Interviewer: The target is an SCP2 domain-containing protein from a Candidatus Lokiarchaeota archaeon, and the binder is a nanobody, each numbered sequentially.

Target: MEESEKQNLREMFYNTLDDLLKEKKRHPKFNKKLESLNVNVNLTLENIGDYEIIFKNGDYEILENERAEDAKLEITSTFENFFKYSSREINDIVALLTGKLKVKGKRHLFLLLKVGSLLKALPEKEVKNLTS

Starting design: QVQLVESGGGLVQAGGSLRLSCAASGITVSEYVMAWYRQDPGKQRALVARILRNGIIQYDDSVKGRFTISRDNAKNTVHLQMNSLKPEDTAVYYCNAKGRTALDDYWGQGTQVTVSS

Co-folded model of the target and the binder:
């Protein structure tokens, strides 16, 4: 893959994740989860790039090409596998057992379940609740 | 041209205080993630404190309660107030500015902080 294509994918991923988290922040149920978090997350997309996601004070920030040295949750995946996880094609348990998400950190299963609900598309049930 | 200039380092006795300043030009500090890093001889730079674009502040555990990062948007400066200094705080301290992309990663030249026992 050419570097220009990788740069485009990094930008698209950043914008997609930011749009998703903005939507979660507006949703009452998921905003409550955001307000409960105080954690740094490292996310590596193999052959694409690194992201640090900071959850604190009911807000978030996404840093491209950055990693926290002592992040409590580290996720490594391919772009394709992360998309399957994020689109709810596979759930947290399947992702872990098949190695499609590689996860490290203290209490990483607990944190993945908590953070993961913010990194996945809204369930169909919750989409109906936002649209009439 | 982006330039970050640190000042305020020096020699101080344990228990003392120093205030580091980072004057920025070529960028607006509120649009960047502003940080202080330290470097010990032979080691990689380590994060000490940062203030994110949305105002979130984070500290390394070893300095929580002793150091305070602040941003002065009117003067386009960032500060690190260092209280209750210990000999292990001795290092070169660097100002860093990170924008949205990997190309927006700027460093100052560093300022020496030496804490004697």
């Amino acid at each position: 893959m050419e570097e220009s294509e990788k740069q485009n994918l990094r930008e698209m991923f950043y914008n997609t994740l930011d749009d998703l988290l903005k939507e979660k922040k507006r949703h009452p149920k998921f905003n409550k989860k955001l307000e409960s978090l105080n954690v740094n997350v490292n996310l590596t997309l193999e052959n694409i790039g690194d992201y640090e996601i900071i959850f604190k004070n009911g807000d978030y920030e996404i840093l491209e090409n950055e990693r926290a040295e002592d992040a409590k949750l580290e996720i490594t995946s391919t772009f394709e596998n992360f998309f399957k996880y994020s689109s709810r094609e596979i759930n947290d348990i399947v992702a872990l057992l098949t190695g499609k998400l590689k996860v490290k950190g203290k209490r990483h299963l607990f944190l993945l379940l908590k953070v993961g609900s913010l990194l996945k598309a809204l369930p169909e049930k919750e989409v109906k609740n936002l649209t009439s | 041209q982006v330039q970050l200039v640190e000042s305020g380092g020096g020699l101080v006795q344990a228990g003392g205080s120093l205030r580091l300043s980072c004057a920025a030009s070529g960028i607006t500090v509120s649009e960047y993630v502003m940080a202080w890093y330290r470097q010990d001889p032979g080691k990689q730079r380590a994060l000490v404190a940062r203030i994110l674009r949305n105002g979130i502040i984070q500290y390394d555990d070893s300095v929580k309660g002793r150091f305070t990062i602040s941003r002065d948007n009117a003067k386009n400066t960032v500060h690190l107030q260092m209280n209750s200094l210990k000999p292990e705080d001795t290092a070169v301290y660097y100002c860093n500015a990170k924008g949205r992309t990997a190309l927006d990663d700027y460093w100052g030249q560093g300022t020496q902080v030496t804490v004697s026992s």

How does the design sit?

Designer: Binder CDR2 lies along the target's strands, with backbone hydrogen bonds to target K56 and E61. Binder R50 and R53 pair with target E52 and E61, while CDR3 reaches target Y14 and N15 in a helix and N65 and E66 in a loop. All structures and outcomes here are computed, not measured.

Interviewer: Is Q58E+T101F+A102H affinity-enhancing, affinity-reducing or neutral?

Designer: Enhancing, by prediction, so it becomes the incumbent. In CDR3, T101 has no steady contact, whereas F101 rests against target R10, E11 and E64. H102 hydrogen-bonds to target E66, which binder K98 releases. In CDR2, E58 keeps the bond to target N40 despite sitting near negative target E52. The ring plausibly adds buried surface, but the substitutions share the credit.

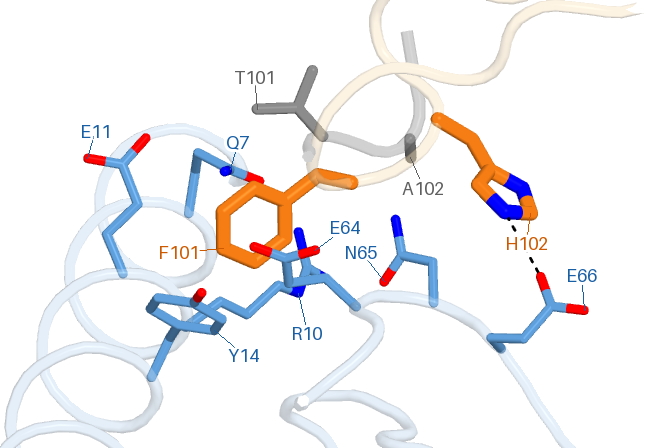
T101F+A102H near target R10, E11, E64 and E66, with old side chains gray, new ones orange and target residues blue. Only one of the repeated predictions is pictured each time, with dashes for its possible hydrogen bonds; only those that persist from model to model count as bonds in the text.

Interviewer: Your verdict on R53N in CDR2: tighter, looser or the same?

Designer: Looser, as modelled. Asparagine keeps the backbone bond to target E61 but loses arginine's salt bridges to target E61 and E64 and its bond to the target's I62 backbone. It is probably too short and neutral for this acidic patch.

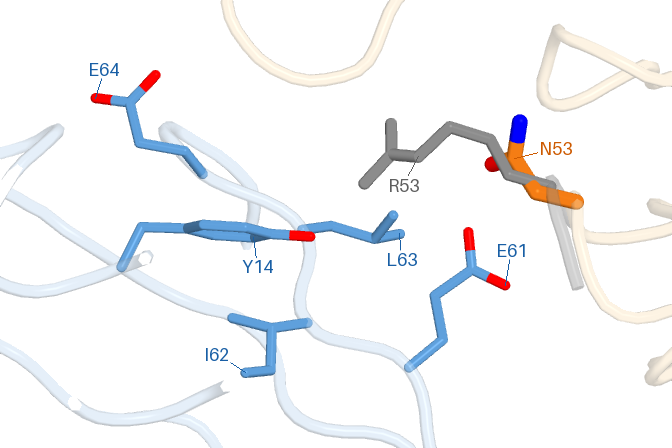
R53N beside target E61, I62 and E64.

Interviewer: Should I order L52N+E58M+F101L? Does it bind better or worse than the incumbent?

Designer: Far worse, the prediction says, with no reliable placement. It alters the leucine lying against target I54 and E61, the hydrogen-bond partner of target N40, and the CDR3 ring. Any of these could be responsible.

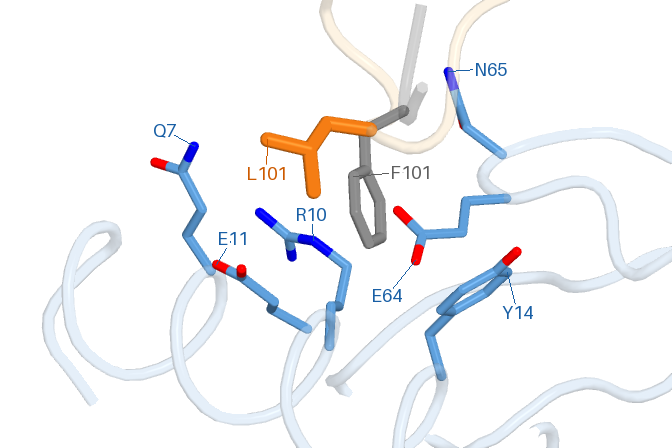
F101L near target R10, E11 and E64.

Interviewer: How would you classify R53Y+I56A+E58D?

Designer: Strongly affinity-reducing in the model, which cannot dock it convincingly. Tyrosine removes arginine's charge, alanine trims a side chain touching target I54, K56, D59 and Y60, and aspartate shortens the reach toward target N40. Their effects cannot be separated.

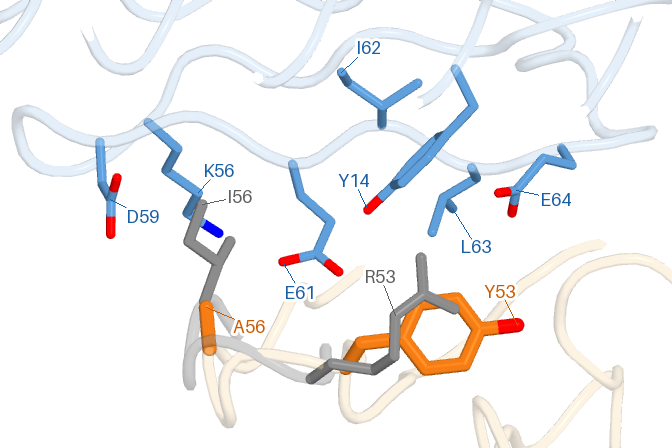
R53Y+I56A near target K56, D59, E61 and E64.

Interviewer: Tighter or looser with R53K+N54M+F101W?

Designer: Predicted looser. K53 is positive yet makes neither of arginine's salt bridges, so charge alone may not suffice. M54 loses asparagine's bond to the target's Y60 backbone. W101 trades target E11 for Y51 and hydrogen-bonds to target E64, without rescuing the combination.

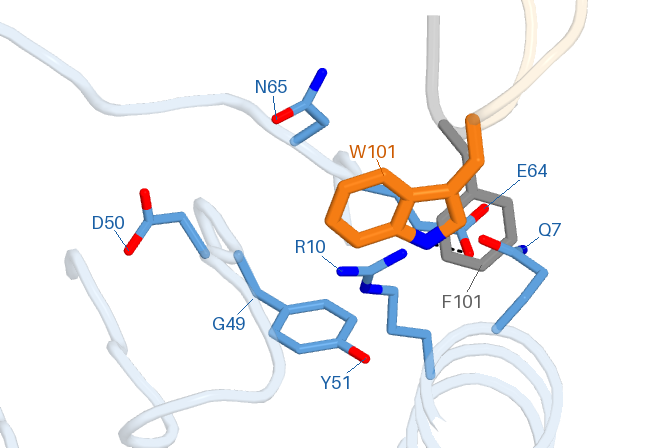
F101W near target R10, Y51, E64 and N65.

Interviewer: Would R50S in CDR2 be a better or worse order?

Designer: Far worse for expected binding, and its position becomes uncertain. In the incumbent, R50 forms salt bridges with target E52 and E66. Small, neutral serine cannot, which suggests this arginine anchors the binder.

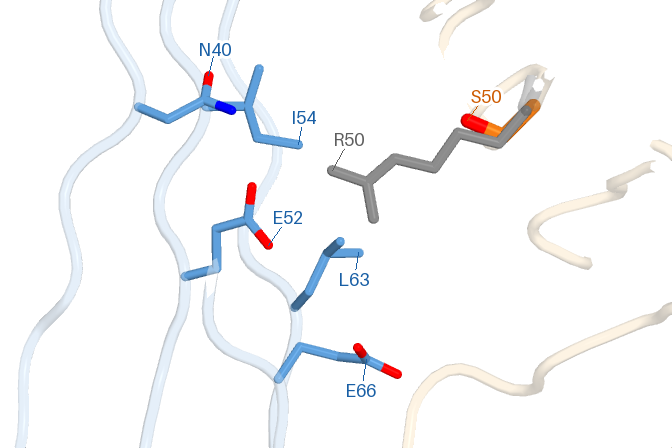
R50S near target E52 and E66.

Interviewer: Which class does L103P in CDR3 fall into?

Designer: Predicted affinity-enhancing, making it the incumbent. Neither leucine nor proline steadily touches the target. However, binder R53 and F101 now engage target Y14, and H102 bonds to target Q7, although R53 loses its bridge to target E64. Proline restricts the backbone, so it may hold the loop in a useful shape.

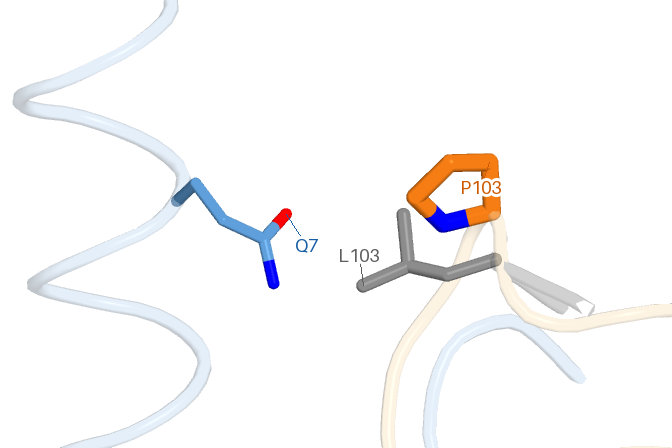
L103P near target Q7.

Interviewer: What is the verdict on L52Y+E58R+F101W?

Designer: Much looser by prediction, and in a different pose. Y52 lies on target L63 and E64 instead of I54 and E61. R58 leaves target N40 for Y14 and E64, and W101 moves to target E69. These bulkier side chains may not fit the original arrangement.

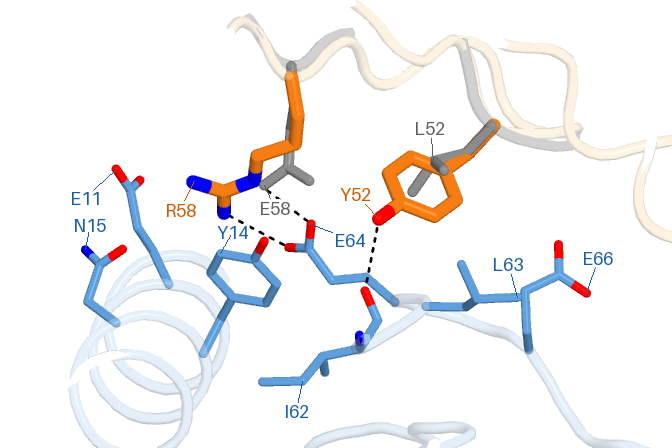
L52Y+E58R near target Y14, L63 and E64, with the old binder laid onto the new pose.

Interviewer: If I order F101T, is binding better or worse?

Designer: Far worse, as computed. Phenylalanine spans target E11, Y14 and E64, while threonine reaches only E11. Binder R53 and N54 also lose their backbone bonds to target E61, so the ring seems to steady the wider interface.

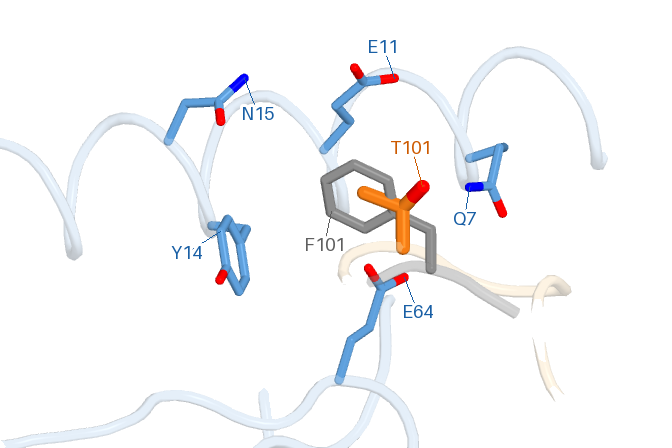
F101T near target E11, Y14 and E64.

Interviewer: And how do you classify F101Y?

Designer: Affinity-reducing, the model says. Tyrosine keeps target E11 and Y14 and bonds to N15, but leaves E64. Binder H102 loses target Q7 and R10. Accommodating the hydroxyl may pull the loop out of place.

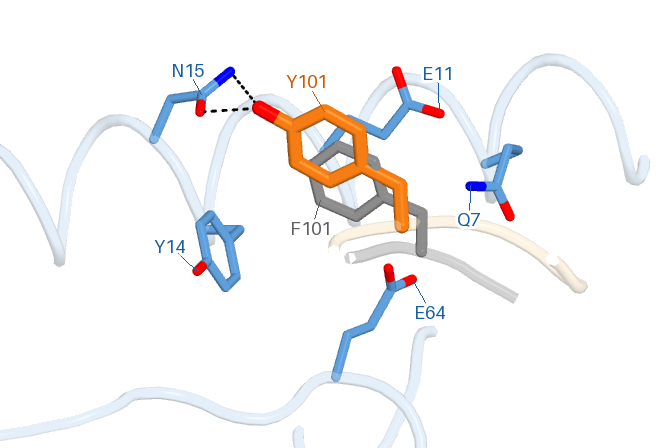
F101Y near target E11, Y14, N15 and E64.

Interviewer: R53Y alone: tighter, looser or unchanged?

Designer: Looser, by prediction. Tyrosine lies against target E61 and L63 but makes none of arginine's polar contacts. Binder R100 takes over the E61 salt bridge and I62 backbone bond on the target, while H102 loses target Q7 and R10. CDR3 apparently fills the vacancy at a cost.

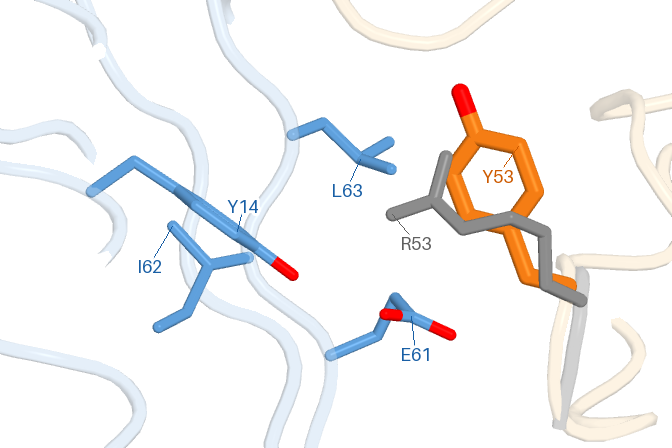
R53Y beside target Y14, E61, I62 and L63.

Interviewer: Is I56V in CDR2 worth ordering?

Designer: No, predicted binding drops sharply. Valine keeps target K56 but touches N57 instead of D59. Farther away, binder F101 loses target E64, and H102 loses target Q7 and R10. The local change hardly explains so large an effect from one methyl group.

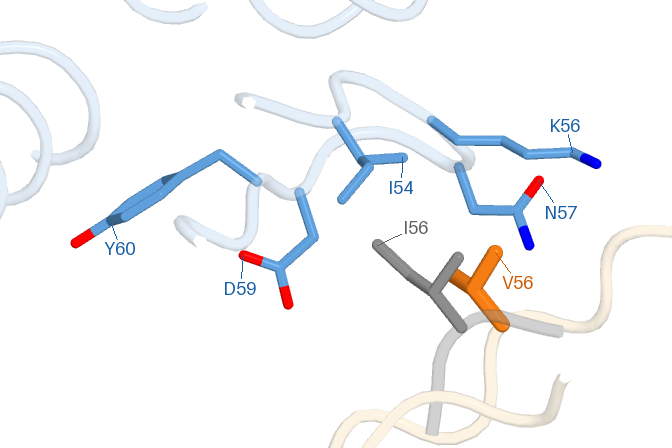
I56V near target K56, N57 and D59.

Interviewer: Enhancing, reducing or neutral for L52K?

Designer: Strongly reducing, as modelled, with no trustworthy pose. Leucine sits against target I54 and E61. Lysine might seem to suit the glutamate, but this spot probably needs nonpolar packing.

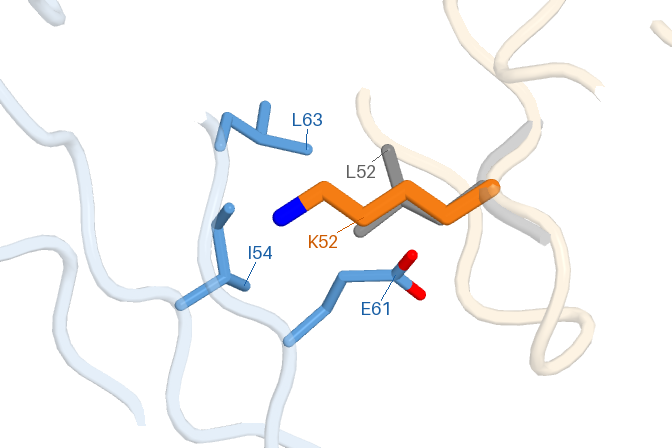
L52K near target I54, E61 and L63, with the variant laid onto the earlier design's pose.

Interviewer: Your verdict on D105E in CDR3?

Designer: Predicted tighter, and it becomes the incumbent. Glutamate keeps the charge and adds a methylene. Neither residue has a steady target contact, so the contacts leave this gain unexplained.

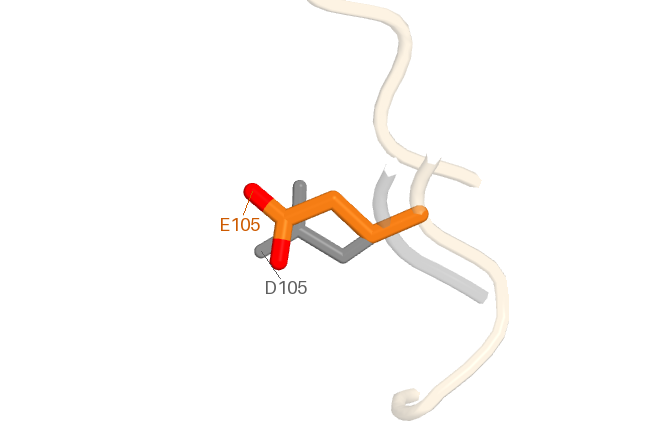
D105E, with no target residue close enough to be drawn.

Interviewer: Would ordering L52F get me better or worse binding?

Designer: Far worse, by prediction. Phenylalanine keeps target I54 and E61 and adds L63, but neighbouring binder R53 loses its packing on target E61 and its bond to the target's I62 backbone. The larger ring may crowd that arginine.

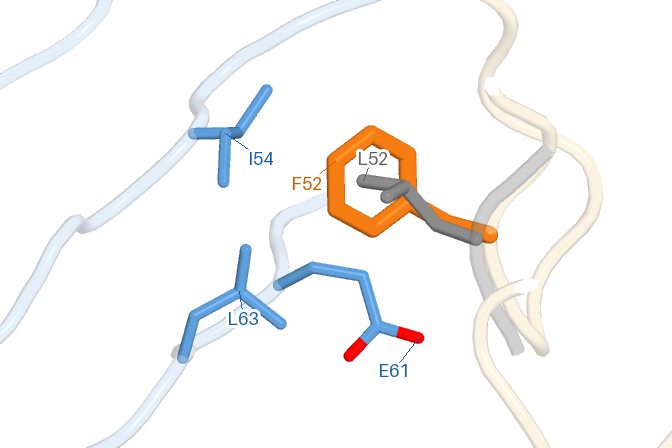
L52F against target I54, E61 and L63.

Interviewer: How do you classify L52R+F101Y+H102S?

Designer: Strongly affinity-reducing in the prediction, which finds no dependable fit. It puts charge in the leucine's place, repeats the unfavourable tyrosine, and removes a histidine touching target Q7, R10, E64 and N65. Serine's own effect is unknown.

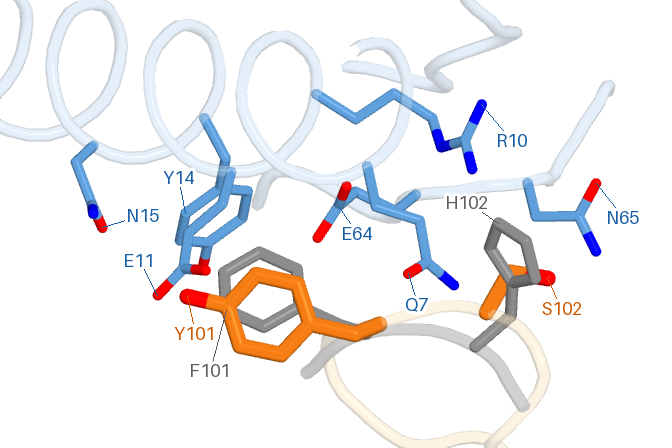
F101Y+H102S near target Q7, R10, Y14 and E64.

Interviewer: Which design comes out best across the rounds?

Designer: Q58E+T101F+A102H+L103P+D105E, predicted to bind far better than the start, with a confidently modelled interface.

Its sequence: QVQLVESGGGLVQAGGSLRLSCAASGITVSEYVMAWYRQDPGKQRALVARILRNGIIEYDDSVKGRFTISRDNAKNTVHLQMNSLKPEDTAVYYCNAKGRFHPDEYWGQGTQVTVSS

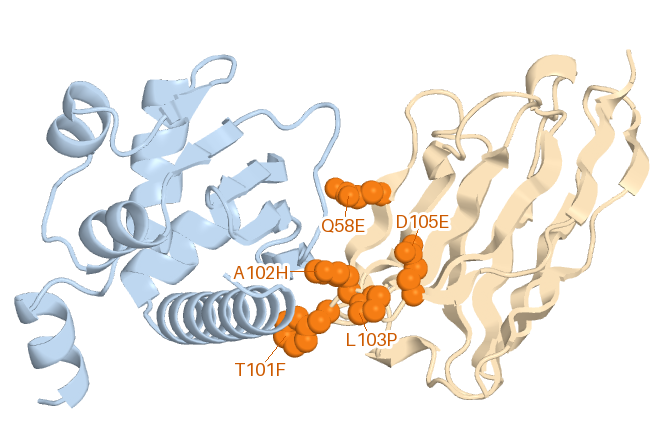
The final complex, with the target pale blue, the binder pale orange and side chains that differ from the start as orange spheres.

Interviewer: What does this target want from a binder?

Designer: The predictions favor arginines at binder positions 50 and 53, facing target E52 and E61. They favor leucine at 52 against target I54, and isoleucine at 56 against target K56. Binder N54 and E58 supply hydrogen bonds, though neither is tested alone.

In CDR3, they favor phenylalanine at 101 across target E11, Y14 and E64. Histidine at 102 reaches target Q7 and E64, though its contribution is not isolated. Proline at 103 and glutamate at 105 seem to help indirectly.

They disfavor replacing either arginine, putting charge or a ring at 52, shortening 56, and shrinking or hydroxylating the side chain at 101. A new contact can cost more than it brings if it disturbs those already holding the two loops in place.